Client: The target is a TrmH family RNA methyltransferase from a Saprospiraceae bacterium.

Target sequence: MEIKQLEHSESTNLTPTHQIVVIAENIHIPENMGMIFRICEAMGVRELIFTGVTQEKTNRKLIRAARSTIKEIPSRWVLSTQEILAELKNQGYELLGLEITNKSQDIRDLDLRKGVKVALVVGAERTGVEEKTLLALDRHTHIPMFGKNLSMNVATALSIALFEIVRQLNA

Starting minibinder: NLNLDFNFDGLDDDEQMDKVKEIGQSIAKMASKKEAEAQMARLKEVGENGDYSEDVKSAFHLNLLLAAYKQEVLHQ

Backbone model:
């Protein structure tokens, strides 16, 4: 039996035309930061912004988890989520939060059209997106869950959300 | 003192990453924003001109971002 990886999938160059900024609010676990770097780079995110207090003691763990993607994706740390949200709003971004709330909608129902600029906020694994941040967003969205466990690792959730958002923006 | 040591000779990857982190932390604490910017430019140049592993290259990049962030916070 012969199983081959398709040359087409490896030779196809996908150039991103979507404009997505990811805001990672209060992410403190270095492995999660590293995974976020990697998925944002892979999905063609324009900029990755970490907000909140920095993690000084986790430098090496973050590097090992993110590898070269730290160098490949435009990124910055800023203290204030609110200032970044105001900045992005003024640039024409729609502000979305990835969080289960009483106002959130299934991510498949966002109806994002080509040309829409998206800023997606993810929050701390245990505490989620801050209430003040949620109040400042245009919409909240969630990944539909079919299991009994309703929690999901933030980097995993971001990966699923970005795939769906990219699908909609490129449809 | 503002005379940071940029000599990486004889260090393995882990030691190089630790040294880059220490330099970045020293830059982050500098009271002079102008001097911090000069030392960040020097750190960037050292990282670009050396033959480092991918992990160490990432350490240069990360610690420059963190130093810039902390300088912004310090000087508001």
């Amino acid at each position: 039996m012969e199983i081959k990886q398709l040359e087409h999938s490896e030779s196809t160059n996908l150039t991103p035309t979507h404009q997505i900024v990811v805001i990672a609010e209060n992410i403190h676990i270095p492995e999660n930061m590293g995974m976020i770097f990697r998925i944002c780079e892979a999905m063609g995110v324009r900029e990755l912004i970490f907000t909140g207090v920095t993690q000084e003691k986790t430098n090496r763990k973050l590097i090992r988890a993110a590898r070269s993607t730290i160098k490949e994706i435009p990124s910055r740390w800023v203290l204030s989520t609110q200032e970044i949200l105001a900045e992005l709003k003024n640039q024409g971004y729609e502000l979305l939060g990835l969080e289960i709330t009483n106002k959130s909608q299934d991510i498949r129902d966002l109806d994002l059209r080509k040309g829409v600029k998206v800023a997606l906020v993810v929050g701390a694994e245990r505490t989620g997106v801050e209430e003040k941040t949620l109040l400042a967003l245009d919409r909240h969205t969630h990944i539909p869950m079919f299991g009994k466990n309703l929690s999901m690792n933030v980097a995993t959730a971001l990966s699923i959300a970005l795939f769906e958002i990219v699908r909609q923006l490129n449809a | 003192n503002l005379n940071l040591d940029f000599n990486f000779d004889g260090l393995d990857d882990d030691e190089q990453m630790d040294k880059v982190k220490e330099i970045g932390q020293s830059i982050a604490k500098m009271a002079s924003k102008k001097e911090a910017e000069a030392q960040m430019a020097r750190l960037k140049e050292v990282g670009e001109n050396g033959d480092y592993s991918e992990d160490v290259k990432s350490a240069f990049h990360l610690n420059l971002l963190l130093a810039a962030y902390k300088q912004e916070v310090l000087h508001q």

Consultant: All structures and binding effects discussed here are computed, not measured.

Client: What does K21->R/L65->Q do to the binder?

Consultant: It is predicted to bind much more tightly and becomes the current lead. On the binder's first helix, R21 keeps lysine's hydrogen bond to the backbone of target E56, adds one to the K57 backbone, and forms a salt bridge with E56. On the third helix, L65 only rests against target W77, whereas Q65 also hydrogen-bonds to W77 and to the side chain and backbone of S75. Either replacement could supply the gain.

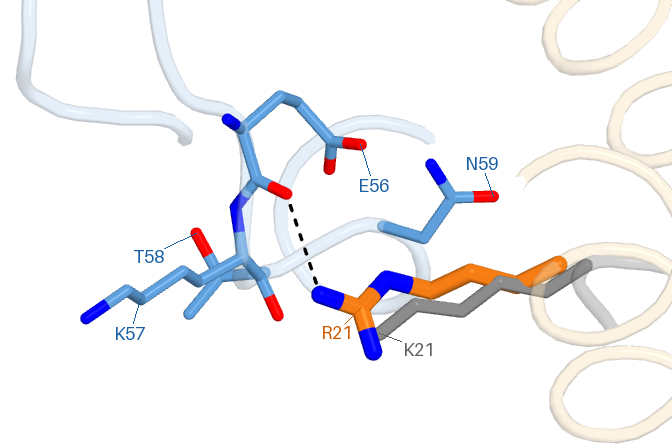
K21->R beside target E56, K57, T58 and N59, with the old side chain gray, the new one orange and target residues blue. These views use one predicted model apiece and draw its polar contacts as dashes; the text follows the consensus of the predictions, so the two can differ.

Client: How about D14->Y/R21->E?

Consultant: Predicted affinity is lower, so the lead stands. Y14, on the first helix, still touches target R60 but lacks aspartate's salt bridges to R60 and R64. E21 finds hydrogen bonds to target T58 and N59 but gives up E56, whose charge it now shares. Both replacements break charge pairs, a likely cause.

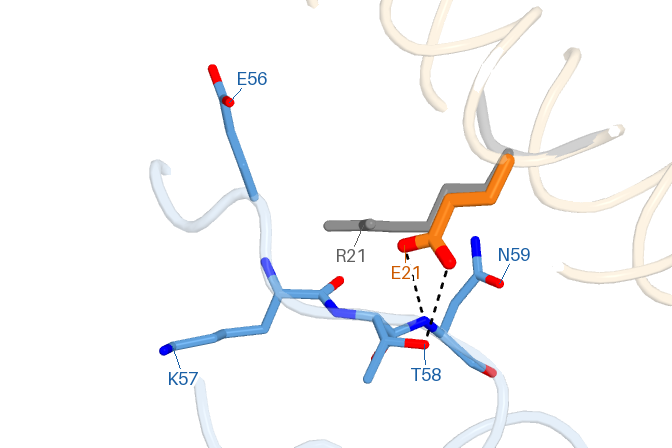
R21->E with target E56, K57, T58 and N59.

Client: And K57->L/K70->F, on the third helix?

Consultant: That variant is predicted to bind far more weakly. In the lead, binder K57 lies against target K71, and binder K70 hydrogen-bonds to the backbone of target T54. Phenylalanine cannot make that bond, but no reliable bound arrangement emerges, so the cause is uncertain.

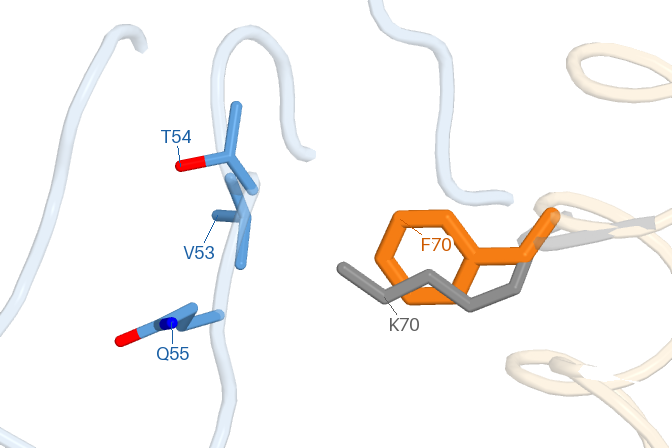
K70->F near target V53, T54 and Q55, with the variant overlaid on the lead's pose.

Client: What happens with L66->W alone?

Consultant: Predicted affinity is higher, making this the current lead. Leucine, on the third helix, touches target E56 and W77. Tryptophan keeps those and spreads across V53, T54, Q55 and T58. Its broad ring probably covers loop surface that leucine cannot reach.

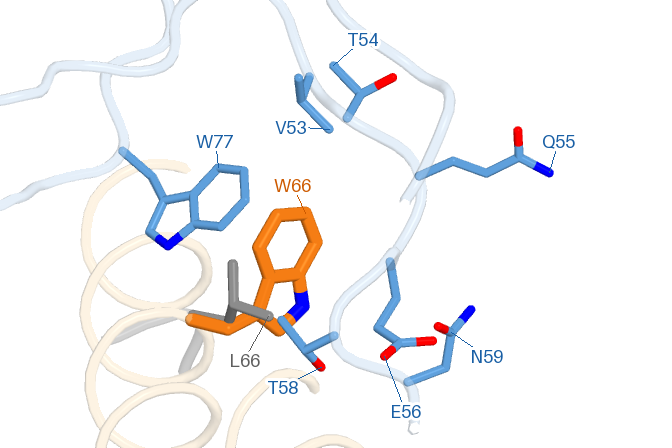
L66->W among target V53, T54, Q55, E56, T58, N59 and W77.

Client: What about E54->N/A59->T?

Consultant: It is predicted to bind more weakly and is set aside. Binder E54, on the third helix, forms a salt bridge with target K71, which neutral asparagine hardly reaches. Binder position 59 only grazes target I63 as either alanine or threonine, so the lost charge pair is the likelier explanation.

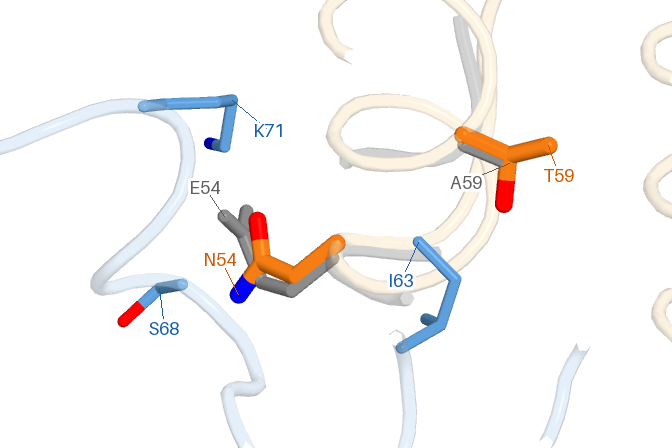
E54->N/A59->T near target I63, S68 and K71.

Client: How does M17->F/D55->Q fare?

Consultant: Predicted affinity is much lower. On the first helix, F17 keeps methionine's contacts with target R60 and I63 and adds N59. On the third, Q55 loses aspartate's salt bridge to target R67 and its close fit against I63. Binder D14 also loses its bridge to target R64. The ring may disturb its neighbors, but the two effects cannot be separated.

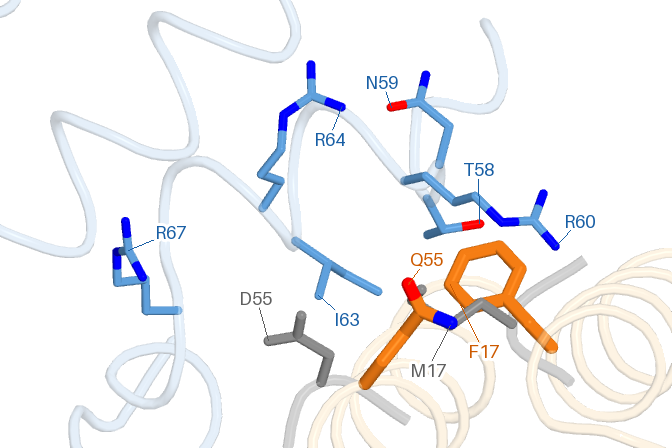
M17->F/D55->Q with target T58, N59, R60, I63, R64 and R67.

Client: And Q65->A?

Consultant: This variant is predicted to bind much more weakly. Alanine cannot make glutamine's hydrogen bonds to target S75, and it scarcely reaches W77. As a lone replacement, it shows that the prediction depends heavily on Q65, although size and polarity change together.

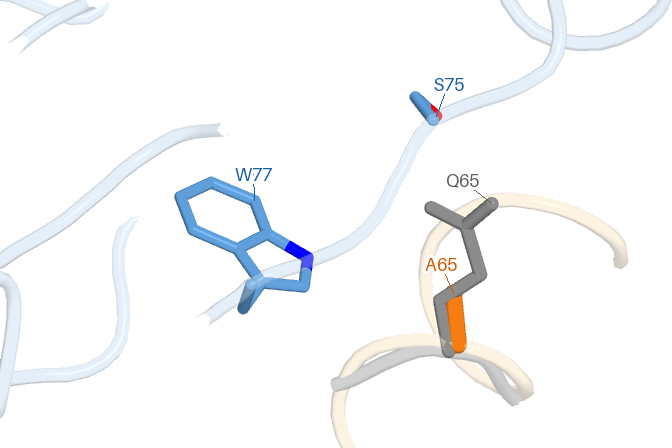
Q65->A beside target S75 and W77.

Client: What does Q65->L/Y69->F give?

Consultant: Much lower predicted affinity. L65 rests on target W77 without bonding to S75. One turn along the helix, F69 keeps tyrosine's contacts with target W77, V78 and L79, but has no hydroxyl for the V53 backbone. Nonpolar contact apparently cannot stand in for the lost hydrogen bonds.

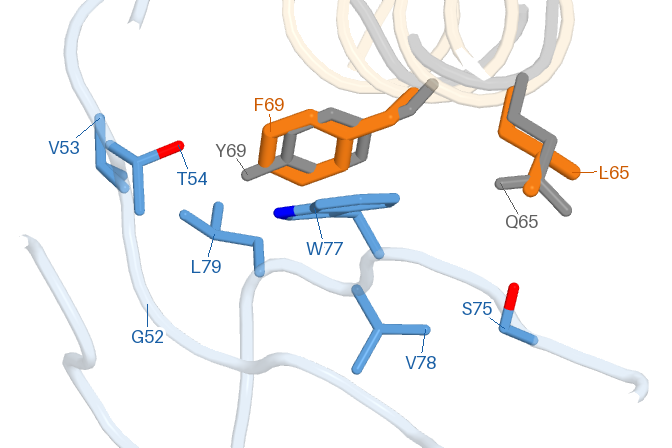
Q65->L/Y69->F with target G52, V53, T54, S75, W77, V78 and L79.

Client: How about Q25->S/S58->D?

Consultant: It is predicted to bind more tightly and takes over as the current lead. Binder S58, on the third helix, touches target I70 and hydrogen-bonds to the R67 backbone. D58 instead bonds to the backbone of T69, I70 and K71, contacts S68 and forms a salt bridge with K71. A carboxylate suits such a run of backbone NH groups beside a lysine.

Meanwhile, S25 on the first helix gives up glutamine's hydrogen bond to target E56, and binder D55 loses its bridge to target R67. D58 therefore looks like the source of the gain, though it is not tested alone.

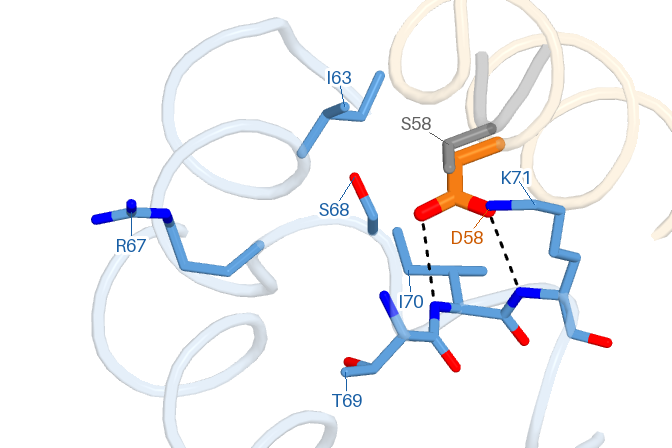
S58->D with target I63, R67, S68, T69, I70 and K71.

Client: And E54->K/D58->Q?

Consultant: Predicted affinity is far lower. Both original acids pair with target K71, and neither new side chain holds a stable contact with the target. Binder H61 also loses target I70, and binder L62 loses F37. Putting a positive charge in place of these acids plausibly unseats this end of the helix.

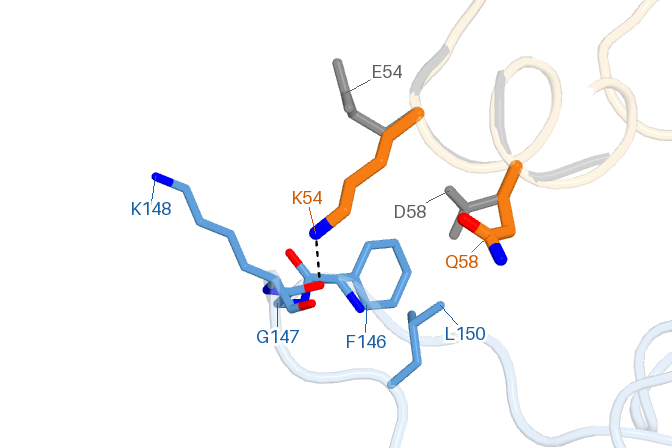
E54->K/D58->Q with target F146, G147, K148 and L150, the earlier binder overlaid on the variant's pose.

Client: What about D55->H/Y69->F?

Consultant: The variant is predicted to bind much more weakly. H55 keeps aspartate's contact with target I63 and adds R64, although histidine may suit those basic surroundings less well. F69 loses both the hydrogen bond and the packing with target V53. Either replacement could be responsible.

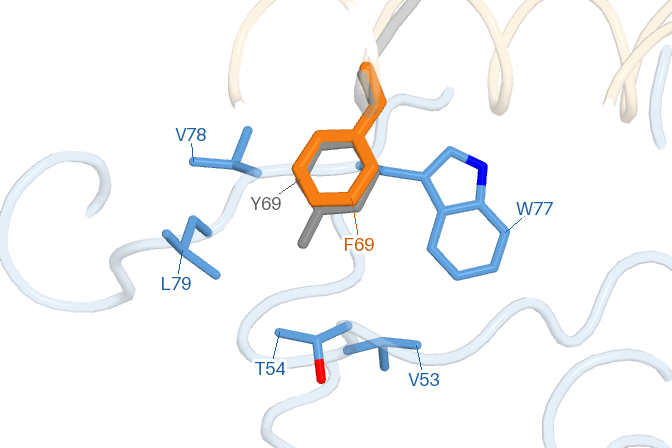
Y69->F with target V53, T54, W77, V78 and L79.

Client: What comes of S25->T/V73->I?

Consultant: Predicted affinity is essentially unchanged, and the lead stays. Serine and threonine both just brush target E56. Near the end of the third helix, V73 sits against target L79, while isoleucine makes only marginal contact. These peripheral positions seem to tolerate conservative replacements.

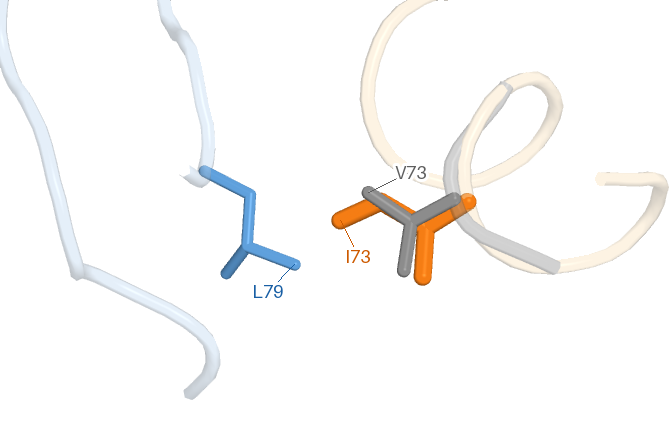
V73->I beside target L79.

Client: And D14->K/E54->W?

Consultant: It is predicted to bind far more weakly. The replacements remove the acids that pair with target R60, R64 and K71, and K14 would bring a positive charge toward the arginines. That is a plausible cause, but the variant has no dependable pose in which to check it.

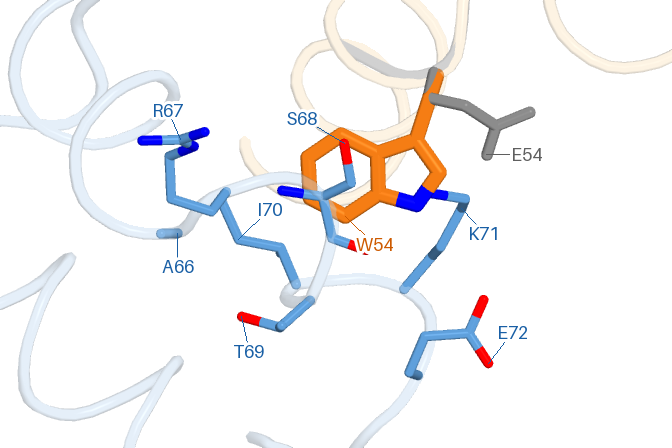
E54->W near target A66 through E72, with the variant overlaid on the lead's pose.

Client: How does N63->R/K70->S do?

Consultant: Predicted affinity is lower. Binder R63, on the third helix, keeps asparagine's hydrogen bond to target T58, and adds a bond to its backbone and a salt bridge with E56. However, S70 loses lysine's bond to the target T54 backbone, and binder R21 no longer lies against E56 and N59. The two arginines may compete, or the missing lysine may outweigh the new contacts.

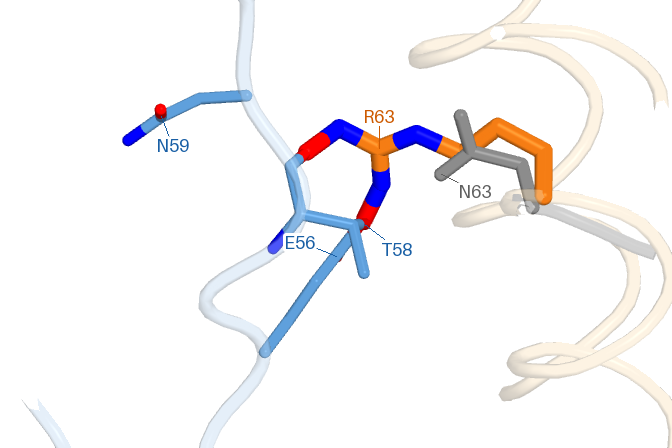
N63->R with target E56, T58 and N59.

Client: What does Q65->L/Y69->F do now that the lead carries S25 and D58?

Consultant: Again, it is predicted to bind much more weakly. The hydrogen bonds to target S75 and V53 disappear, and binder L62 loses contact with target F37 and T58. The D58 contacts elsewhere on the helix do not appear to compensate.

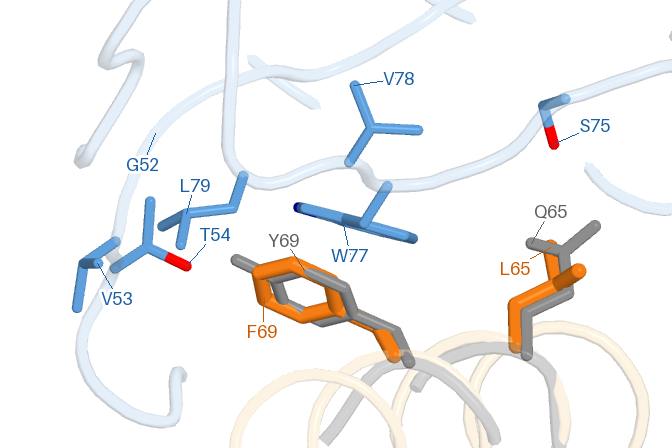
Q65->L/Y69->F with target G52, V53, T54, S75, W77, V78 and L79.

Client: And L62->K?

Consultant: Predicted affinity is far lower. Binder L62, midway along the third helix, nestles among target F37, T58, L62, I63, I70 and W77. Burying a charge in that mostly hydrophobic pocket would be costly, though this is an inference, since no trustworthy pose is found.

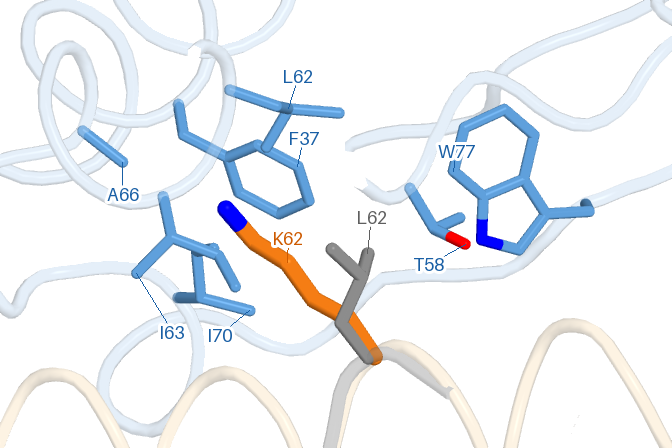
L62->K among target F37, T58, L62, I63, A66, I70 and W77, with the variant overlaid on the lead's pose.

Client: Which design is best overall?

Consultant: The one carrying K21->R/Q25->S/S58->D/L65->Q/L66->W. It is predicted to bind much more tightly than the start, with a confidently modelled interface.

Its sequence: NLNLDFNFDGLDDDEQMDKVREIGSSIAKMASKKEAEAQMARLKEVGENGDYSEDVKDAFHLNLQWAAYKQEVLHQ

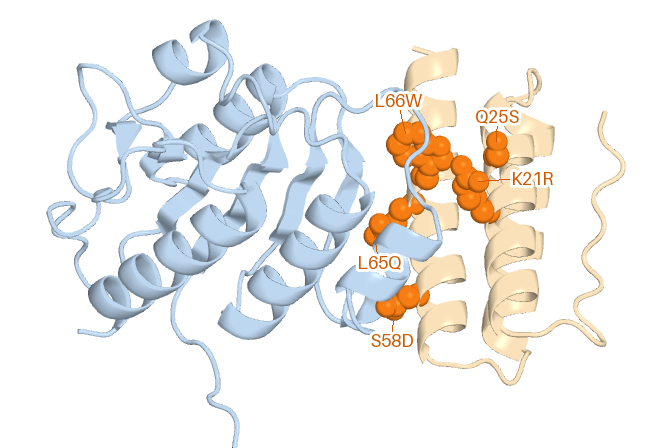
The final complex, with the target pale blue, the binder pale orange and side chains that differ from the start as orange spheres.

Client: What does this target want from a binder?

Consultant: The predictions favor a third helix with leucine at 62 in the hydrophobic pocket, tryptophan at 66 across the target's V53 to T58 loop, and glutamine at 65 bonding to target S75. Single replacements support each of these.

Paired replacements suggest the rest: acids at binder 54 and 58 for target K71 and the adjoining backbone, an acid at 14 for R60 and R64, and arginine at 21 for E56. They also favor keeping binder Y69 and K70, which bond to the target's loop backbone, and D55 against I63. Binder positions 25 and 73 look more forgiving.

They disfavor a charge in the pocket, removing acids that face the target's basic residues, and exchanging hydrogen-bonding side chains at 65 and 69 for purely nonpolar ones.